Client: A lone arginine stands out on a helix at the site of interest on this target, an HMA domain-containing protein from carrot (Daucus carota subsp. sativus). The binder is a nanobody.

Target sequence: MLALYFNFVFTVLISSDSAQKIELKVNMKCQKCRTEVLKAVTKVPGVDHVSANVENEVVTIIGDVDPVLVTSKVRKAGKRAEIIGVGPARREN

Starting nanobody: QVQLQESGGGLVQAGGSLRLSCAASGSISSNDIVGWYRQAPGKQREFVAISDEDDNILAGSVKGRFTISRDNAKNTVYLQMNSLEPEDTAVYYCNVFIDDTLYWGQGTQVTVSA

Co-folded model of the target and the binder:
Amino acid sequence: MLALYFNFVFTVLISSDSAQKIELKVNMKCQKCRTEVLKAVTKVPGVDHVSANVENEVVTIIGDVDPVLVTSKVRKAGKRAEIIGVGPARREN
Amino acid sequence: QVQLQESGGGLVQAGGSLRLSCAASGSISSNDIVGWYRQAPGKQREFVAISDEDDNILAGSVKGRFTISRDNAKNTVYLQMNSLEPEDTAVYYCNVFIDDTLYWGQGTQVTVSA
């Protein structure tokens, strides 16, 4: 159970049955590369949260987001990107 | 931890103008991403405008009518909205992406009457 969605306004705004968790494998080995990926992702409709882990090269996107569109935006930023997971969203603490 | 506060929303007649402001409690640098988004009832939150160091990007539905700007010395982001239409009615949110975290404001209501 996501504890944060019991907070009155914040939980309601973030918990959505339509929200997805999208995981991309992206070739980003430096912090500057990571920043460029995150900038590209934020241009996509529906993004609520995004993080990028340089060590395992995974970008995690949470929101009502088209997985194909977000992958395309990352590729247009000059990165190799592959969808490695799409499923129902679960808010991280 | 950055807090964002939108202001400048309200009720306006079609064809009118509003200027939204988004004040940040922390510093916004020139290469931080800032943006405006909106959510109408029953619809997905959609991007309206995004500004980074190199580009200002507007959604197609507002291009030519809306302008994003920022004053980094005041840690403030603006959305100038001209030629407003009833379809622009929504809660408008600003966001900033600083140090790998998206920070969202609480939103300001814009209502455009016919």

Where do we begin?

Consultant: With a nanobody that has no reliably predicted placement on the target. All structures and binding outcomes here come from computation, not measurement. Numbering runs sequentially along each chain instead of following an antibody scheme, and each step modifies the running best nanobody.

Client: What does L102M do in CDR3?

Consultant: It is predicted to boost binding and becomes the running best. The nanobody now has a defined pose, with Met102 against the target's Thr42, His49 and Val50. Methionine's flexible, unbranched chain may fit between helix and strand more easily than leucine.

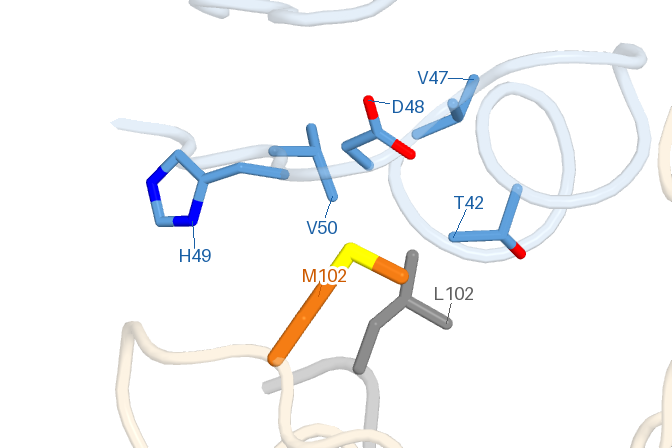
L102M beside target Thr42, Val47, Asp48, His49 and Val50, with the old side chain gray, the new one orange and target residues blue. The close-ups each come from a single predicted structure, whose polar contacts are dashed; the text counts only contacts that most of the models share.

Client: And I33W in CDR1 with D55W in CDR2?

Consultant: The pair is strongly disfavored by the calculation and is dropped. Ile33 rests against target Thr35, Leu38 and Lys39, while Asp55 forms a salt bridge with that lysine. With two tryptophans, no dependable pose emerges. Crowding or the lost charge pair could be responsible.

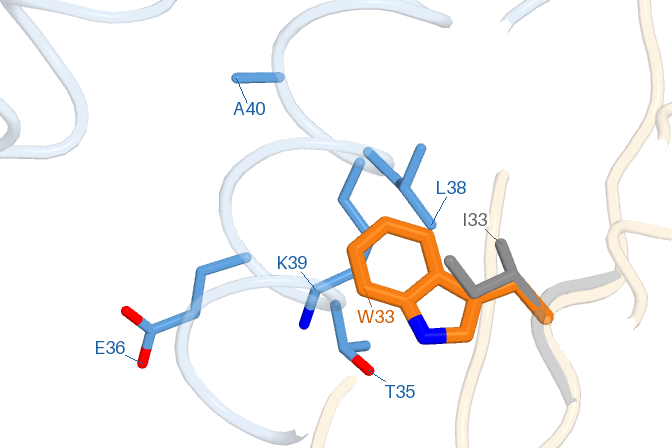
I33W, overlaid on the earlier pose, near target Thr35, Leu38 and Lys39.

Client: How about N31I, I50M and D100N, one in each CDR?

Consultant: This variant is predicted to bind more tightly, and all three swaps carry forward. Asp100's salt bridge to target Arg34 becomes a hydrogen bond from Asn100, which also nestles against target Ala52 and bonds to it backbone to backbone. Met50 meets target Lys39 and Lys43 as isoleucine does, and position 31 has no consistent contact either way.

Elsewhere in the binder, Met102 gains a backbone hydrogen bond with target Val50, and Phe97 reaches target Thr42. These gains seem to outweigh losing Asp55's salt bridge and binder Gln44's bond to target Asp64, and bringing binder Asp52 near the target's similarly charged Glu36. No single swap can take the credit.

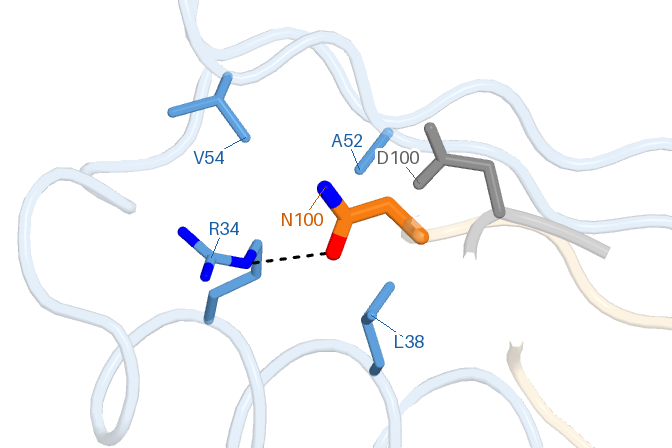
D100N with target Arg34, Leu38, Ala52 and Val54.

Client: What comes of N95S, F97L and N100D in CDR3?

Consultant: They are predicted to diminish binding sharply, so the running best stands. Asn95 only grazes target Thr42, but Phe97 covers target Leu38, Thr42 and Val50, and Asn100 supplies hydrogen bonds. With all three changed, the placement becomes uncertain and the blame cannot be divided.

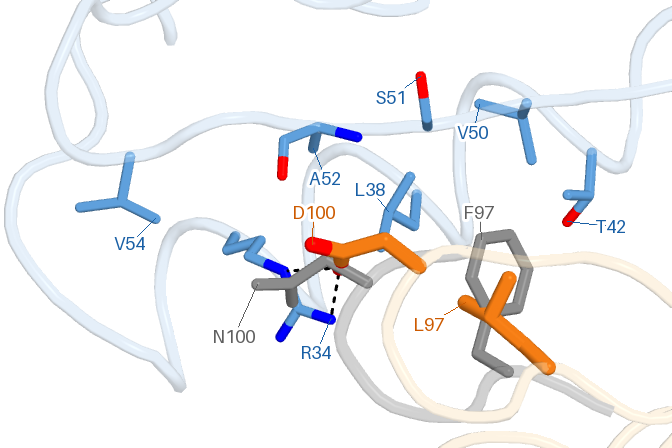
N100D and F97L with target Arg34, Leu38, Thr42, Val50 and Ala52.

Client: What about D55N with N95H?

Consultant: The calculation heavily disfavors this step, and neither swap stays. Asp55 and Asn95 merely brush target Lys39 and Thr42, respectively, yet the variant has no trustworthy pose. Such light contacts do not explain the loss.

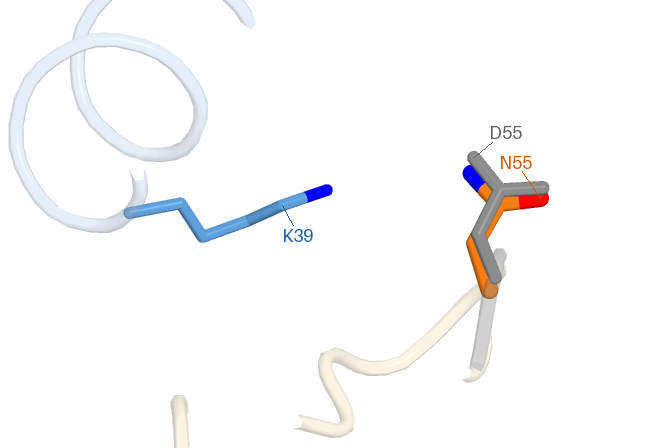
D55N, overlaid on the earlier pose, beside target Lys39.

Client: And I33K with F97N?

Consultant: That design is predicted to bind far more weakly and is set aside. Ile33 and Phe97 both lean on target Leu38, and their replacements yield no clear pose. Charged or polar groups probably make poor partners for that hydrophobic surface.

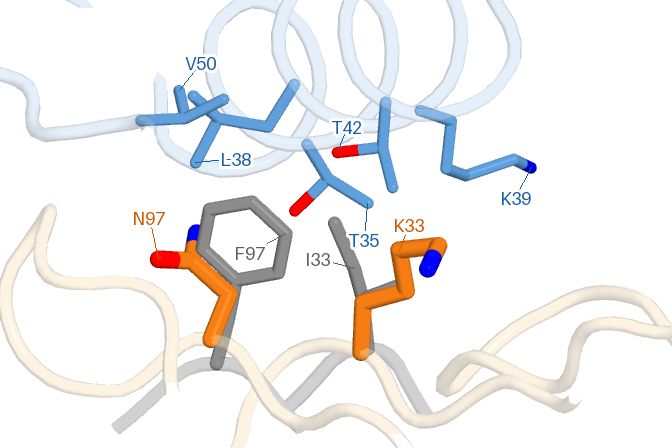
I33K and F97N, overlaid on the earlier pose, with target Thr35, Leu38, Lys39, Thr42 and Val50.

Client: What does F97W do alone?

Consultant: It is predicted to diminish binding greatly and is not kept. Phenylalanine's fit against target Leu38, Thr42 and Val50 gives way to an unresolved placement. Tryptophan is also aromatic, so its larger size or different shape is the likely problem.

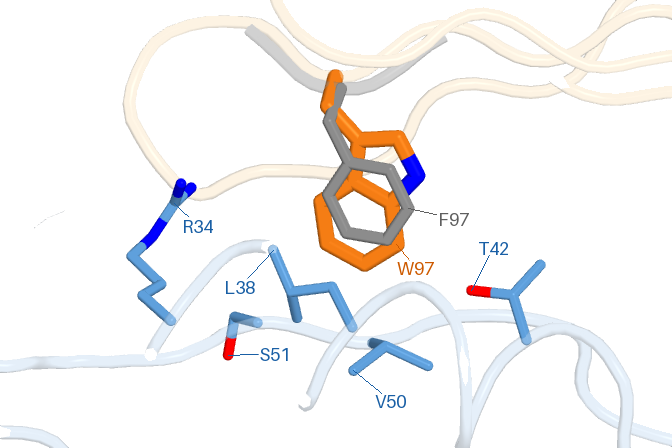
F97W with target Leu38, Thr42 and Val50.

Client: How do I33E, D52I and N100D fare?

Consultant: They are strongly disfavored by the calculation, and none is retained. In the running best, Asp52 of CDR2 lies against target Thr35 and forms a salt bridge with target Lys39. This step removes that charge, puts one at hydrophobic position 33 and alters the partner of target Arg34. Any of these might explain why no convincing pose remains.

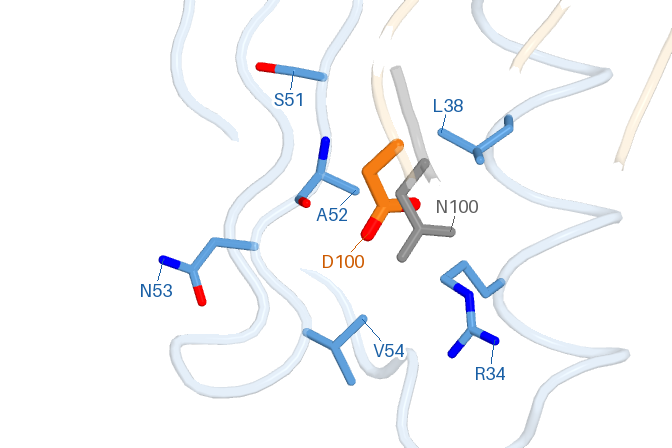
N100D, overlaid on the earlier pose, near target Arg34, Leu38 and Ala52.

Client: And N95D, F97I and N100R?

Consultant: Much weaker binding is predicted, so the running best holds. The variant cannot be placed with confidence. Arg100 might repel target Arg34, where asparagine makes a hydrogen bond, and Ile97 lacks the ring that spans target Leu38 and Val50, but neither effect is isolated.

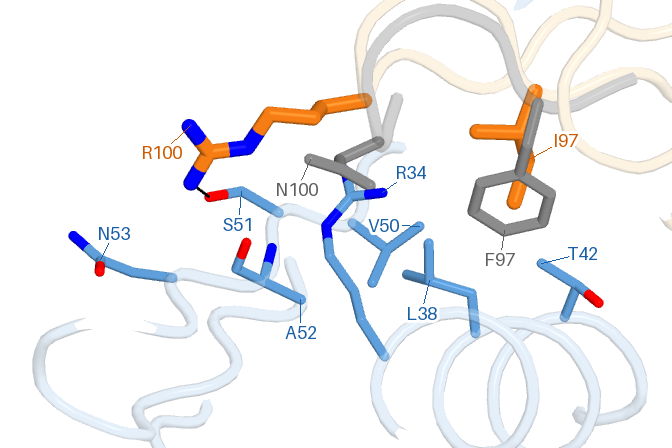
N100R and F97I with target Arg34, Leu38, Thr42, Val50 and Ala52.

Client: What about F97L by itself?

Consultant: It is predicted to bind far more weakly and is discarded. Leu97 still touches target Leu38 but no longer reaches Thr42 or Val50. Binder Asn100 also loses its backbone bond to target Ala52, and a new hydrogen bond from binder Tyr37 to target Thr42 does not compensate. Leucine appears too small to span this patch.

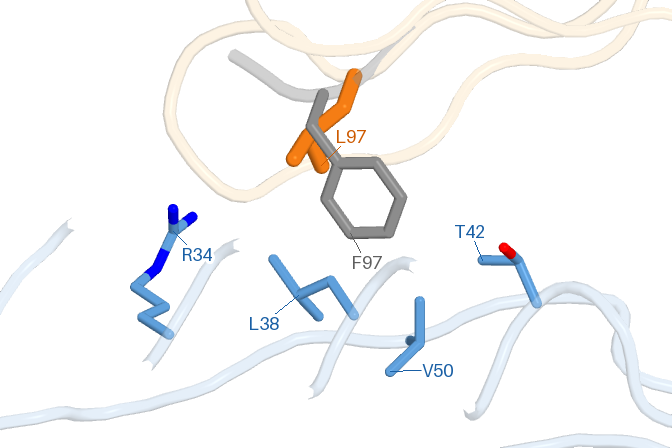
F97L with target Arg34, Leu38, Thr42 and Val50.

Client: What happens with I33Q?

Consultant: The calculation strongly disfavors it, so Ile33 stays. The nanobody adopts a different pose, with Gln33 hydrogen-bonding to target His49 and the backbone of Val50 instead of lying on the helix. Isoleucine's compact, nonpolar side chain probably helps hold the earlier arrangement.

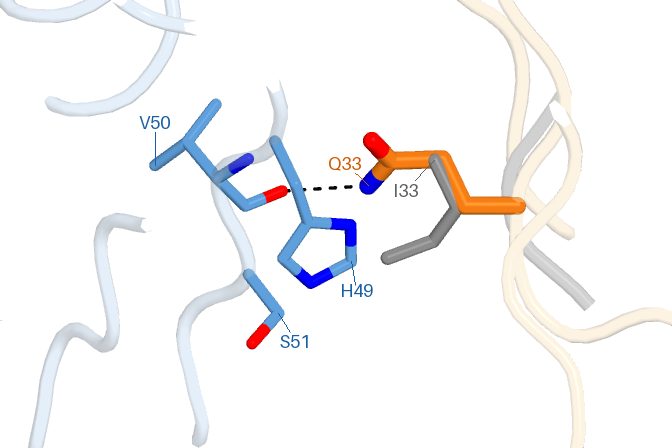
I33Q, with the old binder overlaid on the new pose, near target His49, Val50 and Ser51.

Client: And D32Q with D52R?

Consultant: Together they are predicted to diminish binding greatly, and both are dropped. Asp32, in CDR1, only skims target Thr35, whereas Asp52 pairs with target Lys39. The variant has no reliable pose. Removing two negative charges and adding a positive one plausibly suits this basic helix face poorly.

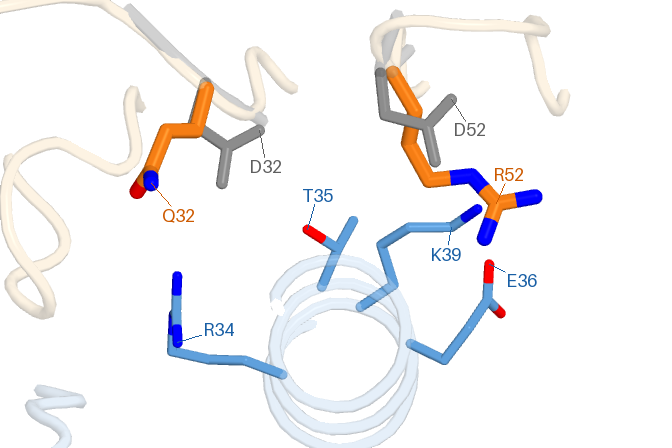
D52R and D32Q, overlaid on the earlier pose, with target Arg34, Thr35, Glu36 and Lys39.

Client: How about D52N with F97K?

Consultant: This pair is predicted to bind much more weakly and goes no further. The pose changes: Asn52 leaves target Lys39 for Asp66 and Val68, while Lys97 forms a salt bridge with target Asp64. These contacts apparently cannot replace the original charge pair and hydrophobic packing.

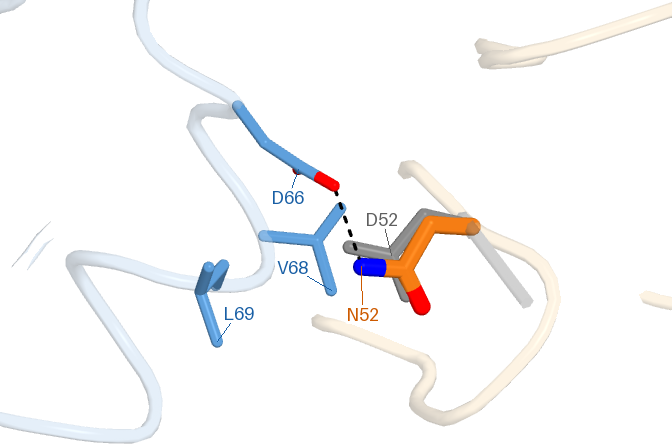
D52N, with the old binder overlaid on the new pose, near target Asp66, Val68 and Leu69.

Client: What does N100P do?

Consultant: It is predicted to diminish binding, so Asn100 remains. Proline keeps a backbone bond with target Ala52 but loses the packing there and the hydrogen bond to target Arg34. Binder Phe97 also shifts from target Thr42 and Val50 toward Arg34. Despite added contacts from binder Asp32 and Tyr37, the rigid proline may distort CDR3.

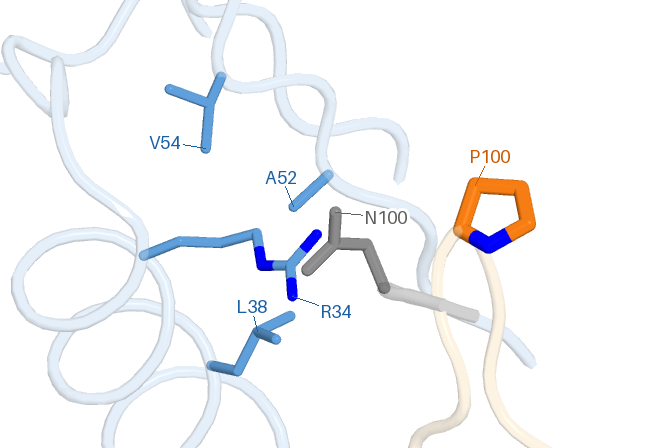
N100P with target Arg34, Leu38, Ala52 and Val54.

Client: And D52E?

Consultant: It is strongly disfavored by the calculation and is left behind. Glu52 retains the packing against target Thr35 and Lys39 and the salt bridge to the latter. Binder Asp32 and Asp55 even gain salt bridges, to target Arg34 and Lys39. The contacts do not account for this result.

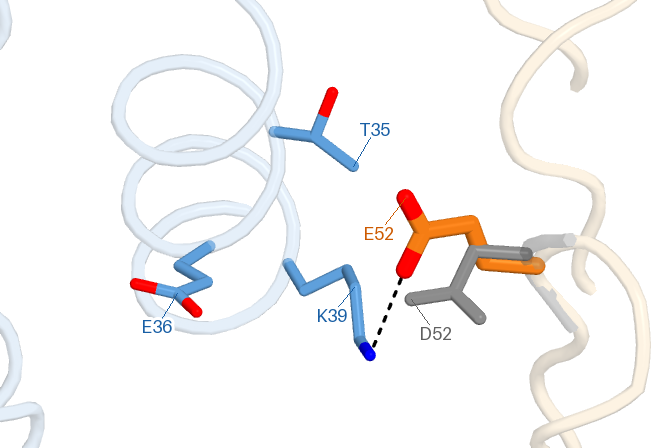
D52E with target Thr35, Glu36 and Lys39.

Client: What about N100F?

Consultant: Predicted binding is essentially unchanged, and the running best keeps Asn100. Phenylalanine gives up the hydrogen bonds to target Arg34 and Ala52 and lies against Arg34 and Leu38 instead. Nonpolar contact seems to roughly repay the lost polar bonds.

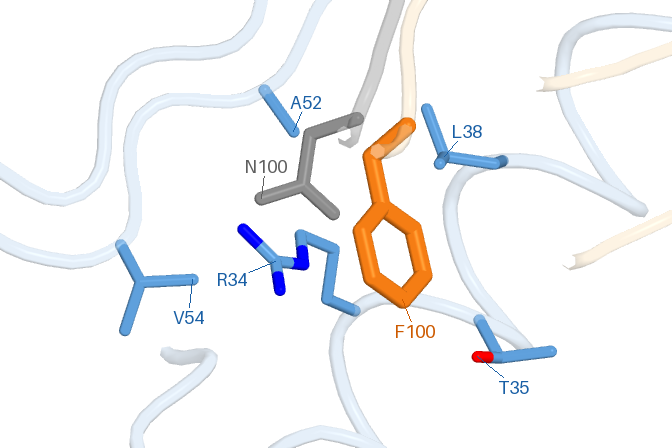
N100F with target Arg34, Leu38 and Ala52.

Client: And D52G with N95R?

Consultant: That variant is predicted to bind far more weakly and is not kept. Glycine removes Asp52's salt bridge to target Lys39, while arginine puts a long, positive side chain where Asn95 just reaches target Thr42. No dependable pose results, and either swap could be responsible.

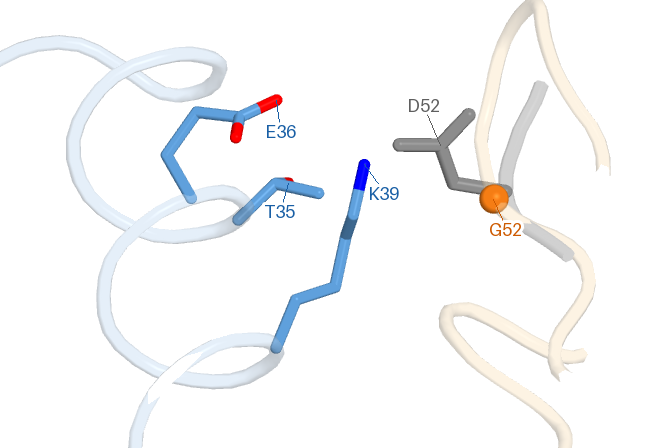
D52G, overlaid on the earlier pose, with target Thr35, Glu36 and Lys39.

Client: How do I57D in CDR2 and T101V in CDR3 fare?

Consultant: They are predicted to boost binding greatly, making a new running best. Ile57 only grazes target Lys39 and Lys43, whereas Asp57 forms a salt bridge with Lys43. Val101, like threonine, just brushes target His49, Val50 and Ser51. Binder Asp32 also gains a salt bridge with target Arg34. Better charge matching is a plausible cause, though valine's preference for extended backbones could contribute, and the swaps are not separated.

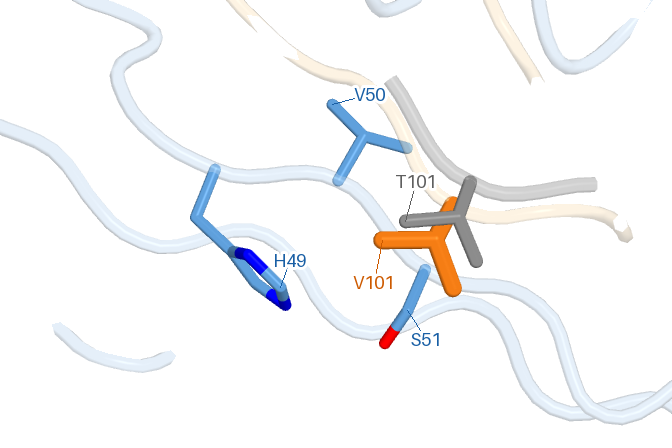
T101V with target His49, Val50 and Ser51.

Client: Which design is best overall?

Consultant: That one, carrying N31I, I50M, I57D, D100N, T101V and L102M. It is predicted to bind far more tightly than the start, with a confidently modelled interface.

Final nanobody: QVQLQESGGGLVQAGGSLRLSCAASGSISSIDIVGWYRQAPGKQREFVAMSDEDDNDLAGSVKGRFTISRDNAKNTVYLQMNSLEPEDTAVYYCNVFIDNVMYWGQGTQVTVSA

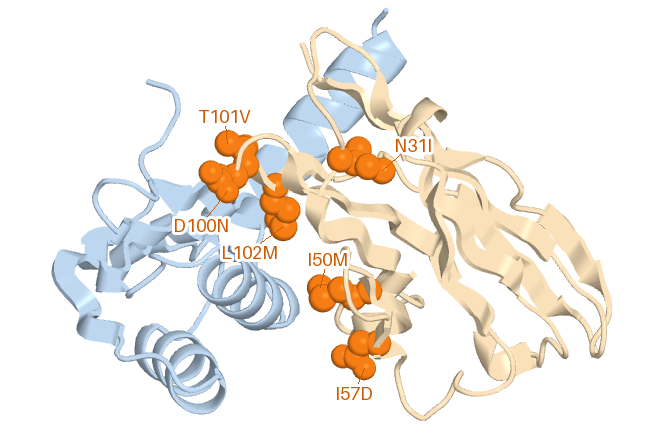
The whole final complex, with the target pale blue, the binder pale orange and side chains that differ from the start as orange spheres.

Client: What does this target want from a binder?

Consultant: The predictions favor a closely fitted hydrophobic center. Binder Phe97 spans target Leu38, Thr42 and Val50, binder Ile33 and Met50 lie along the helix, and Met102 reaches the neighboring strand. Binder positions 100 and 102 make backbone bonds to target Ala52 and Val50, although phenylalanine serves about as well as asparagine at 100.

Around that center, they favor acidic partners for the target's basic residues: binder Asp32 for Arg34, Asp52 for Lys39 and Asp57 for Lys43. They disfavor leucine or tryptophan at 97, glutamine at 33, proline at 100 and even glutamate at 52, so matching a side chain's general chemistry is not always enough.